# Recognition of an archaeal Lon N-terminal domain-containing protein by a minibinder

The surface covered by this 65-residue minibinder had two parts. The target, an archaeal Lon N-terminal domain-containing protein, offered a largely hydrophobic helical patch, dotted with acidic residues, to the binder's two helices, and a strand edge to its second strand.

Target sequence: MEDKLVIPLFVLPNGIFPTSEEPLRVFEPRYKQMLDDCILNELPFGYIAAKKPYSEIEGWSAPAEFGVLAQIENFTEQGSNLLFTAKGESRFKIKKIIPPALPAKMFEDVFPSVEELVEAYIDTNPNGKLYLRAEIELIDDLTGEIDEKRWKDFIISWSRYIIKVDFILKMSGLSEEDLLLILYNEFIPYDNTGLWNACLSILESHEEKQNALSSENAEEVMKLLEESLNQKFYKNNDFEMIIDEEE

Starting binder: MAYFRRTNATPRQETVARILRRQRRRLRARGRPADAAHLALVETLLAALEANTGMTDDDQYVYVD

The two are predicted to dock like this:
Amino acid sequence: MEDKLVIPLFVLPNGIFPTSEEPLRVFEPRYKQMLDDCILNELPFGYIAAKKPYSEIEGWSAPAEFGVLAQIENFTEQGSNLLFTAKGESRFKIKKIIPPALPAKMFEDVFPSVEELVEAYIDTNPNGKLYLRAEIELIDDLTGEIDEKRWKDFIISWSRYIIKVDFILKMSGLSEEDLLLILYNEFIPYDNTGLWNACLSILESHEEKQNALSSENAEEVMKLLEESLNQKFYKNNDFEMIIDEEE
Amino acid sequence: MAYFRRTNATPRQETVARILRRQRRRLRARGRPADAAHLALVETLLAALEANTGMTDDDQYVYVD
């Protein structure tokens, strides 16, 4: 890539997927600066999971390899808290990390003001930021589609698994049919939004989520979802679930 | 604010709660009489999850300290 695309990074315990809508409540000074910069310039930020195994860049949590650009929606302030929804859009891959201007050790349990922190570096590093940034490469939208019967069968299988293993759902007083209907309606009809929603809802491990974000086509993502469900089924009751892997 | 977990909910229960809150929001906004039974089921299930896990609507937020 000859043109550099540099974005702020918001490193969080768990990532999101395209089309995700995640409410956030933010207090930390570095993210206050990031949000102000993004809002002022009408720019997205990179929503990305922390790297596993855990590592640091000058004391700051290092990001994983793949993330999602996020738009800031419904921004409001509530006292010291900044509230907004992160709306996931394009996926990206990290190319190069740009560390914050201050090491993590400058921060304590009681956060200094953004103004105080900026004063610590601005004279020697006028272009520095309190937050991580990265040069990124955008990832094209998934190609291909999933057969509708395969999709429906998968969602029904997952829904039945959830109902079977969750004691509180069993004790809700609702019939299995009603519970299935509720869960089913979240994902049908199939589209790429539904596919990413399933990733957010069903994938558990960091590795599964990173593999999904790096995928080039819907088939790859669908296989990850099916494998994830099969692993859950084996783990919880030593019962083989036969998922149609042939189309 | 400190990074804080306030409930006994499992990750699966948090996922189901997210689905239910999204459906509740959508069904309430649409306000169709044909959706009344569906909305009642969603609210019943969400109430059951909340009563048994201690979750509230505030738990939908990702907290960053």
């Amino acid at each position: 890539m000859e043109d550099k695309l540099v974005i702020p990074l918001f490193v969080l315990p768990n990532g999101i997927f395209p089309t995700s809508e995640e409410p956030l409540r933010v207090f930390e000074p570095r993210y206050k600066q990031m949000l102000d910069d993004c809002i002022l310039n009408e720019l997205p930020f990179g929503y990305i999971a922390a790297k596993k195994p855990y590592s640091e860049i000058e004391g700051w949590s290092a990001p994983a390899e793949f993330g999602v650009l996020a738009q800031i929606e419904n921004f409001t302030e509530q006292g010291s808290n900044l509230l907004f929804t992160a709306k996931g859009e394009s996926r990206f891959k990290i190319k190069k990390i740009i560390p914050p201007a201050l090491p993590a050790k400058m921060f304590e349990d009681v956060f200094p003001s953004v103004e105080e922190l900026v004063e610590a570096y601005i004279d020697t590093n006028p272009n520095g930021k309190l937050y991580l940034r990265a040069e990124i490469e955008l990832i094209d939208d998934l190609t291909g589609e999933i057969d509708e019967k395969r999709w429906k069968d998968f969602i029904i299988s997952w829904s039945r698994y959830i109902i079977k293993v969750d004691f509180i759902l069993k004790m809700s007083g609702l019939s299995e049919e009603d519970l299935l209907l509720i869960l089913y309606n979240e994902f049908i009809p199939y589209d790429n939004t539904g596919l990413w929603n399933a990733c957010l809802s069903i994938l558990e491990s960091h590795e599964e989520k990173q593999n999904a974000l790096s995928s080039e086509n819907a088939e790859e993502v669908m296989k990850l979802l099916e494998e994830s469900l099969n692993q859950k089924f084996y783990k919880n009751n030593d019962f083989e679930m036969i998922i149609d892997e042939e189309e | 604010m400190a990074y804080f977990r306030r409930t006994n909910a499992t990750p699966r229960q948090e996922t189901v709660a997210r689905i239910l809150r999204r459906q509740r929001r959508r069904l309430r906004a649409r306000g169709r009489p044909a959706d009344a039974a569906h909305l009642a089921l969603v609210e019943t299930l969400l109430a059951a999850l909340e009563a048994n896990t201690g979750m509230t609507d505030d738990d939908q937020y990702v907290y960053v300290d």

All structures and binding changes described here were predicted by computation, not observed experimentally. Each candidate altered the working design, the best binder so far, and its changes were carried forward only where stated.

## 1. Positions 13, 63 and 65

The first candidate changed glutamine 13 to leucine, tyrosine 63 to phenylalanine and aspartate 65 to glutamate. The original residues touched target Asp166, Arg25 and, faintly, Glu28, respectively. The combination was predicted to be harmless but brought no gain. Leucine shifted to target Val165, phenylalanine kept the Arg25 contact, and glutamate remained peripheral.

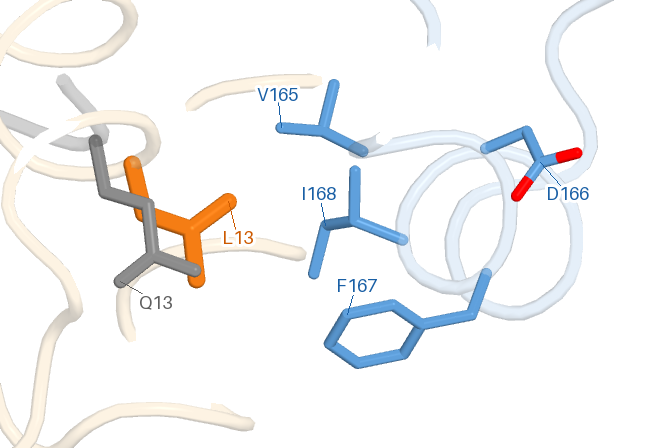
Glutamine 13 (gray) to leucine (orange), with target Val165 and Asp166 in blue. These views use one predicted model apiece and draw its polar contacts as dashes; the text follows the consensus of the predictions, so the two can differ.

## 2. Positions 58 and 63

Aspartate 58 to glutamate altered a loop residue without a steady partner, while tyrosine 63 to valine removed a ring lying against target Arg25. Predicted to be helpful, both changes entered the working design. Glutamate formed a salt bridge with that arginine, which valine only grazed. The extra methylene plausibly brought the carboxylate within reach, although neither change was tested alone.

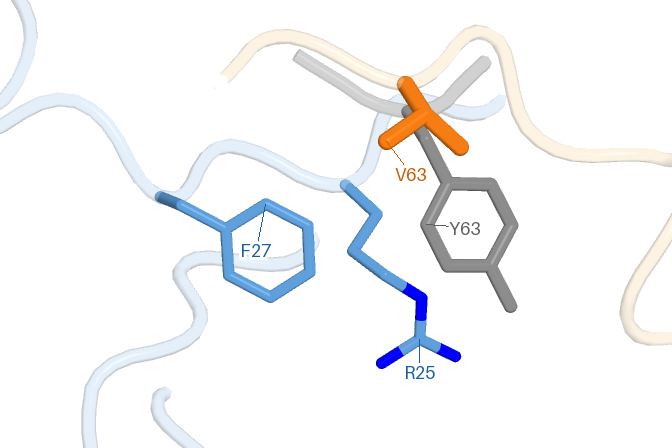
Tyrosine 63 to valine, beside target Arg25 and Phe27.

## 3. Position 22

In the first helix, arginine 22 to histidine replaced a salt-bridge partner of target Glu186. The predicted effect was neutral. Histidine hydrogen-bonded to the same glutamate, and binder Arg26 lost its bridge there. A new bridge from binder Arg25 to target Glu21 may have compensated.

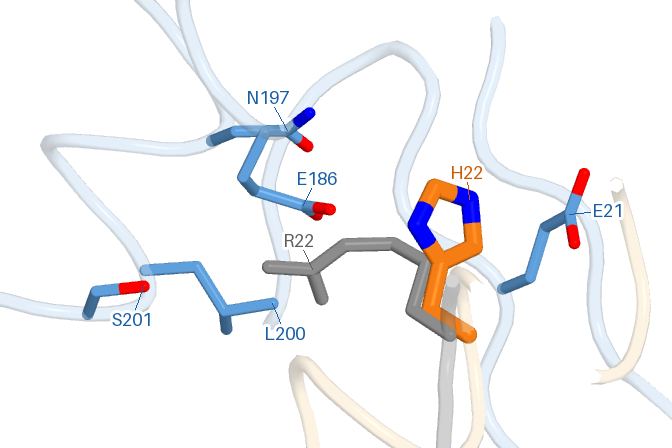
Arginine 22 to histidine, with target Glu21 and Glu186.

## 4. Positions 25, 48 and 61

This candidate combined arginine 25 to phenylalanine, alanine 48 to tryptophan and tyrosine 61 to methionine. On the target, the arginine had brushed Glu21 and Pro23, the alanine had grazed Ser172, and the tyrosine had covered Pro23, Leu24, Arg25 and Leu83. The set was predicted to be harmful. Tryptophan gained contacts around target Ile168, but phenylalanine found no steady partner and methionine missed target Leu83. The losses may have outweighed the added packing.

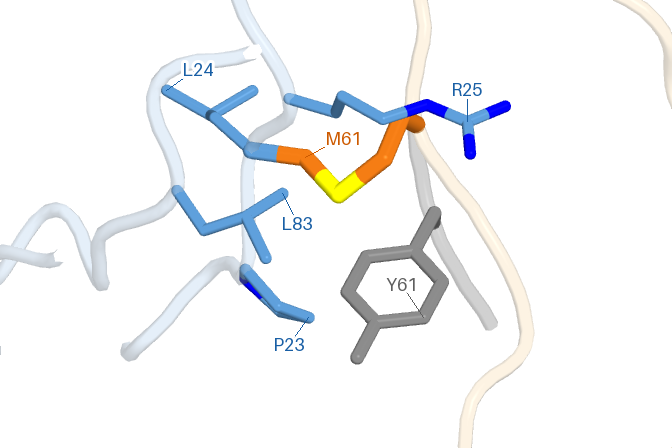
Tyrosine 61 to methionine, among target Pro23, Leu24, Arg25 and Leu83.

## 5. Positions 23 and 58

Glutamine 23 to methionine accompanied glutamate 58 to isoleucine. The glutamine had hydrogen-bonded to target Glu186 and the Ile182 backbone, and the glutamate had paired with target Arg25. This exchange was predicted to be very harmful. The binder could no longer be placed reliably, so its new contacts were unknown. Neither replacement could reproduce the polar bonds, a likely cause.

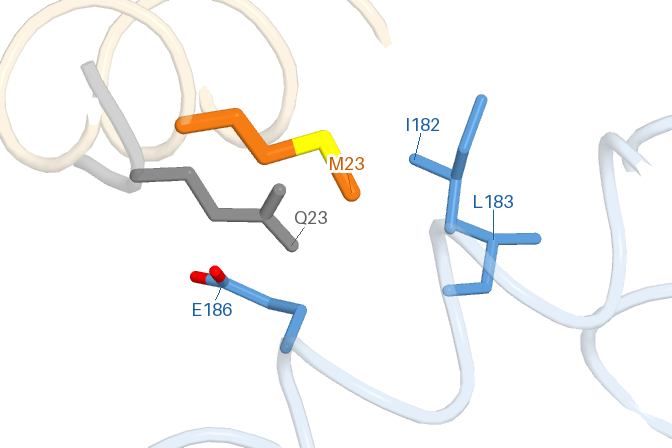
Glutamine 23 to methionine, with target Ile182, Leu183 and Glu186.

## 6. Positions 12, 38 and 62

Next came arginine 12 to isoleucine, histidine 38 to tyrosine and valine 62 to leucine. The arginine had touched target Tyr161, Ile162 and Val165, the histidine Asn185, and the valine Leu24. Together the changes were predicted to be helpful, and all were kept.

Isoleucine stayed against target Tyr161 and Ile162. Tyrosine, on the second helix, reached target Leu181 and hydrogen-bonded to Asn185, while leucine added target Leu12 without disturbing the strand pairing. The binder's N-terminus also gained contacts. Fuller hydrophobic coverage probably contributed, though no single change could be credited.

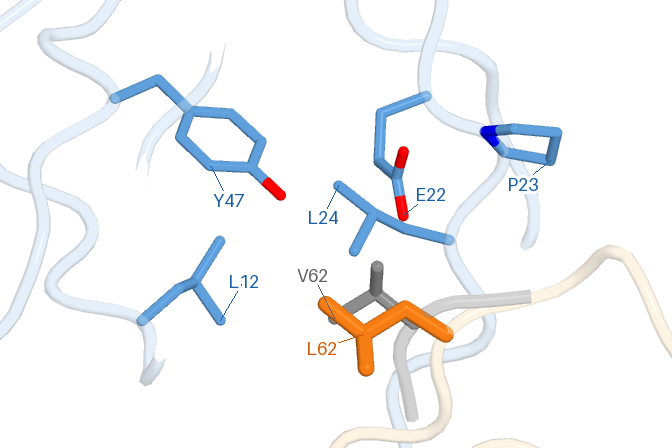
Valine 62 to leucine, near target Leu12, Pro23 and Leu24.

## 7. Position 4

Phenylalanine 4 to tryptophan enlarged a first-strand residue with no lasting target contact. It was predicted to make no real difference. Tryptophan found no partner either, so its extra surface presumably went unused.

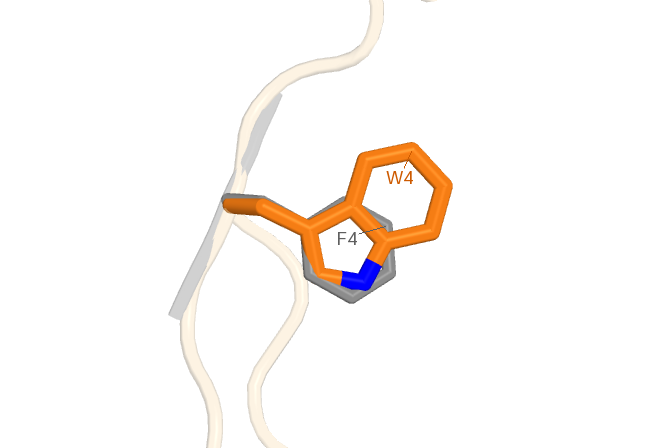
Phenylalanine 4 to tryptophan, with no target residue close enough to show.

## 8. Position 3

Tyrosine 3 to phenylalanine altered a residue that hydrogen-bonded to the target's Val11 backbone and rested on Leu12 and Pro13. The change was predicted to be harmless, without benefit. The bond vanished but the packing survived, suggesting that the hydroxyl was dispensable.

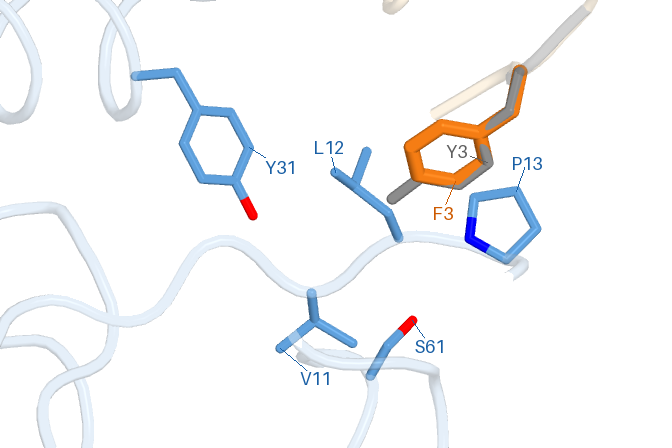
Tyrosine 3 to phenylalanine, beside target Val11, Leu12 and Pro13.

## 9. Tyrosine at position 63

Valine 63 to tyrosine restored the starting residue where valine now touched target Arg25 and Phe27. The prediction was essentially unchanged. Tyrosine retained only the arginine contact, and binder Asp65 gained a salt bridge to that residue. This indifference hinted that binder Glu58 lay behind the second candidate's gain.

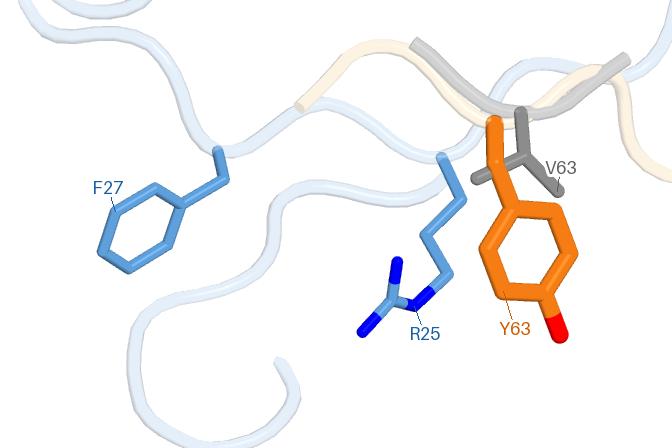
Valine 63 to tyrosine, with target Arg25 and Phe27.

## 10. Leucine at position 63

Valine 63 to leucine lengthened the same neighbor of target Arg25 and Phe27. This was predicted to be neutral. Leucine touched only the arginine, and some of the binder's N-terminal contacts lapsed. The strand's hold apparently depended little on this side chain.

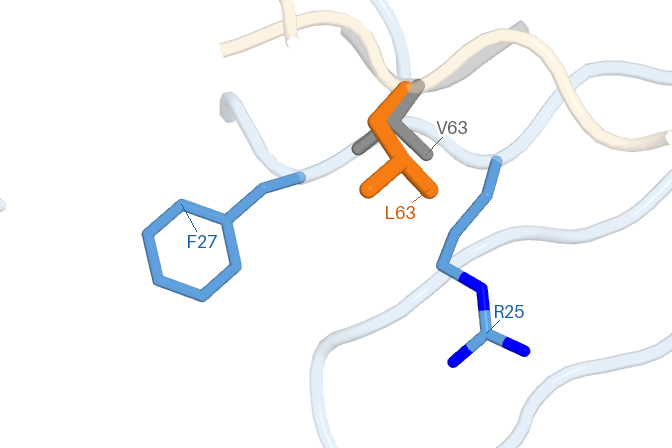
Valine 63 to leucine, with target Arg25 and Phe27.

## 11. Positions 12 and 62

Isoleucine 12 to arginine and leucine 62 to valine restored two starting residues. The isoleucine had lain against target Tyr161 and Ile162, the leucine against Leu12 and Leu24. Reverting them was predicted to be harmful. Arginine traded target Ile162 for Val165, valine lost target Leu12, and the binder's N-terminus shed contacts. Since binder Tyr38 remained, at least one of its two companion changes evidently mattered.

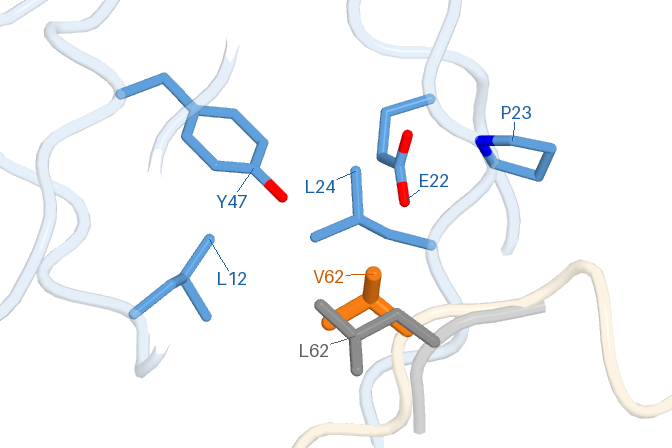
Leucine 62 to valine, near target Leu12, Glu22 and Leu24.

## 12. Positions 15, 20 and 23

The first helix received threonine 15 to glutamine, leucine 20 to threonine and glutamine 23 to histidine. The old threonine had touched target Ser201, the leucine Ile182, and the glutamine had bonded to Ile182 and Glu186. These changes were predicted to be severely harmful. The new threonine scarcely reached target Ile182, yet glutamine bonded to the Ser201 backbone and histidine kept both hydrogen-bond partners. The contacts did not explain so large a loss.

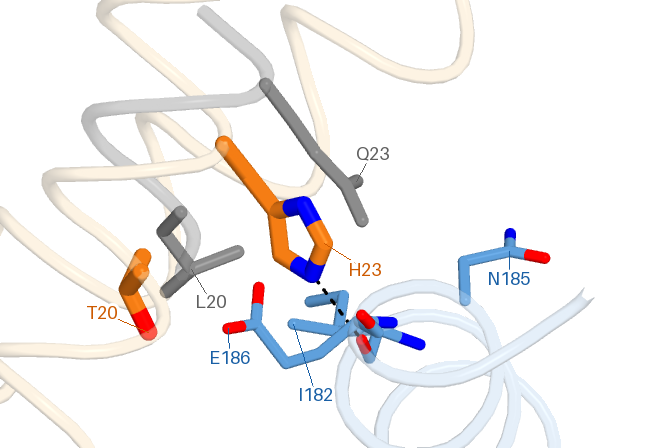
Glutamine 23 to histidine and leucine 20 to threonine, with target Ile182, Asn185 and Glu186.

## 13. Position 62

Leucine 62 to glutamate placed a charge where leucine had met target Leu12 and Leu24. It was predicted to be harmful. The backbone hydrogen bonds persisted, but both side-chain contacts disappeared, and binder Asp65 approached the like-charged target Glu28. A carboxylate probably paid to shed water beside this nonpolar patch and received little in return.

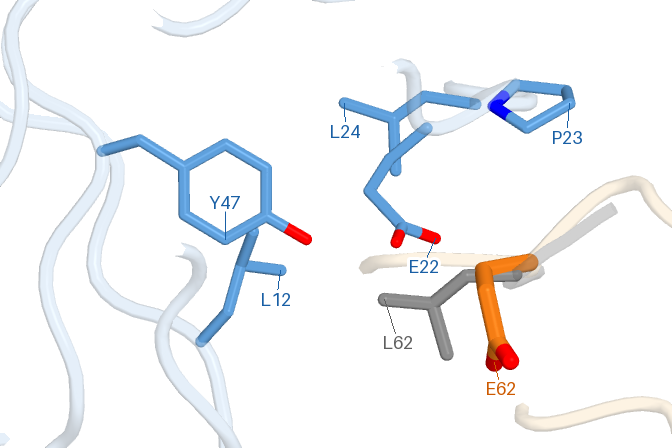
Leucine 62 to glutamate, near target Leu12, Glu22 and Leu24.

## 14. Positions 49 and 64

This candidate changed leucine 49 to phenylalanine and valine 64 to phenylalanine. The leucine had touched target Leu169, and the valine had nestled among Phe10, Val26 and Tyr31. The pair was predicted to be harmful. Binder Phe49 kept its partner, whereas Phe64 shifted toward target Leu12 and Glu28, losing Val26 and a backbone hydrogen bond to Phe27. Its bulk may have disturbed the strand pairing, though its effect was not isolated.

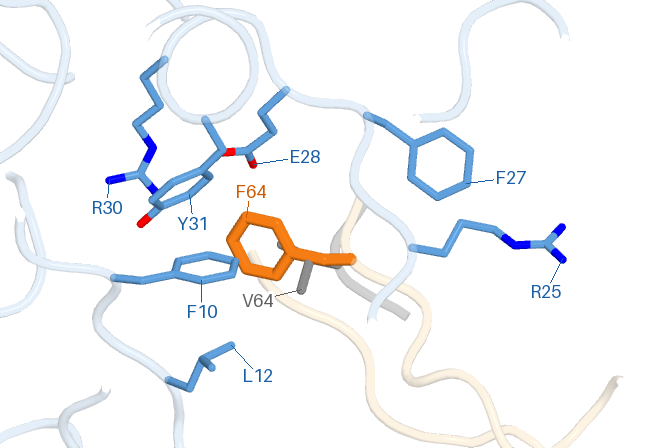
Valine 64 to phenylalanine, among target Phe10, Leu12, Phe27 and Tyr31.

## 15. Position 12

Isoleucine 12 to threonine put a smaller, polar residue in place of one touching target Tyr161 and Ile162. The change was predicted to be neither helpful nor harmful. A new hydrogen bond to target Asp166 perhaps balanced the lost packing.

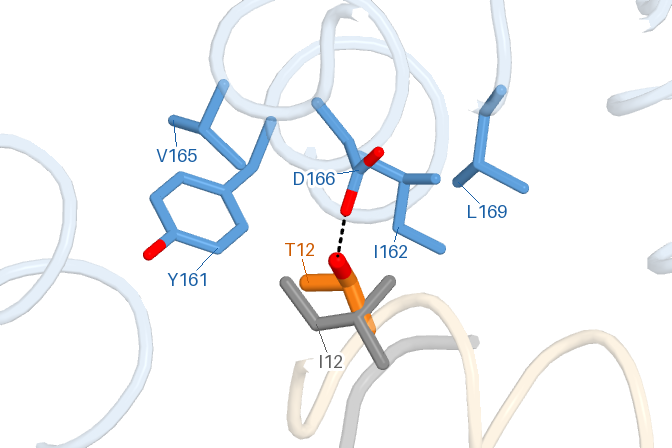
Isoleucine 12 to threonine, with target Tyr161, Ile162 and Asp166.

## 16. Position 20

Leucine 20 to alanine shortened a first-helix side chain that had rested on target Ile182. It was predicted to be helpful and joined the working design. Alanine itself made no steady contact, but binder Arg18 now reached target Asn197 and Leu200, and binder Ile12 met target Asp166, while the second helix lost some packing. Removing bulk may have let the first helix settle more favorably.

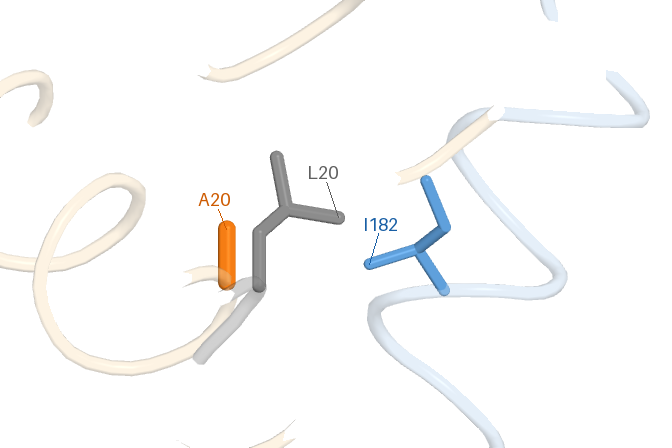
Leucine 20 to alanine, beside target Ile182.

## 17. Position 1

Methionine 1 to tyrosine replaced the terminal residue lying against target Glu28 and Tyr31. It was predicted to be harmless, with no advantage. The ring kept target Glu28 and exchanged Tyr31 for Arg30 and Trp60, apparently an even trade.

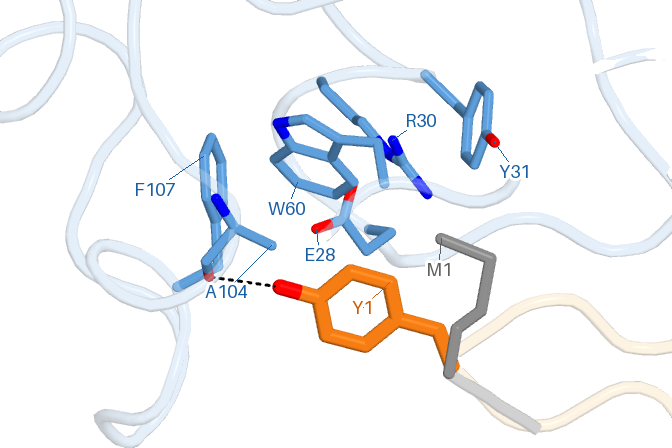
Methionine 1 to tyrosine, near target Glu28, Arg30, Tyr31 and Trp60.

## What the predictions favored

Candidate 16 was the best overall, with far better predicted binding than the start. It carried Ile12, Ala20, Tyr38, Glu58, Leu62 and Val63.

Final binder: MAYFRRTNATPIQETVARIARRQRRRLRARGRPADAAYLALVETLLAALEANTGMTDEDQYLVVD

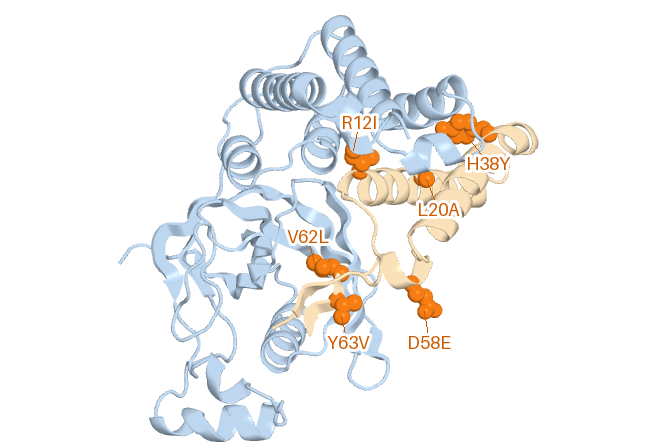
The final complex, with the target pale blue, the binder pale orange and side chains differing from the start as orange spheres.

Along the target's strand edge, the predictions favored intact backbone pairing supported by fitted hydrophobic side chains, most clearly binder Leu62. Evidence from combined changes also supported binder Val64, Tyr61 and a Glu58 able to reach target Arg25. On the helical patch, they favored a small residue at binder position 20 and, again from combined changes, Gln23 bonding to target Ile182 and Glu186, with binder Tyr38 nearby. Binder position 12 accepted isoleucine or threonine, and positions 1, 3, 4, 22 and 63 tolerated the replacements tried.

The predictions argued against an acid at binder position 62 and, less certainly, against a bulky ring at 64, losing the ring at 61, or replacing Gln23, which both of the most harmful candidates did.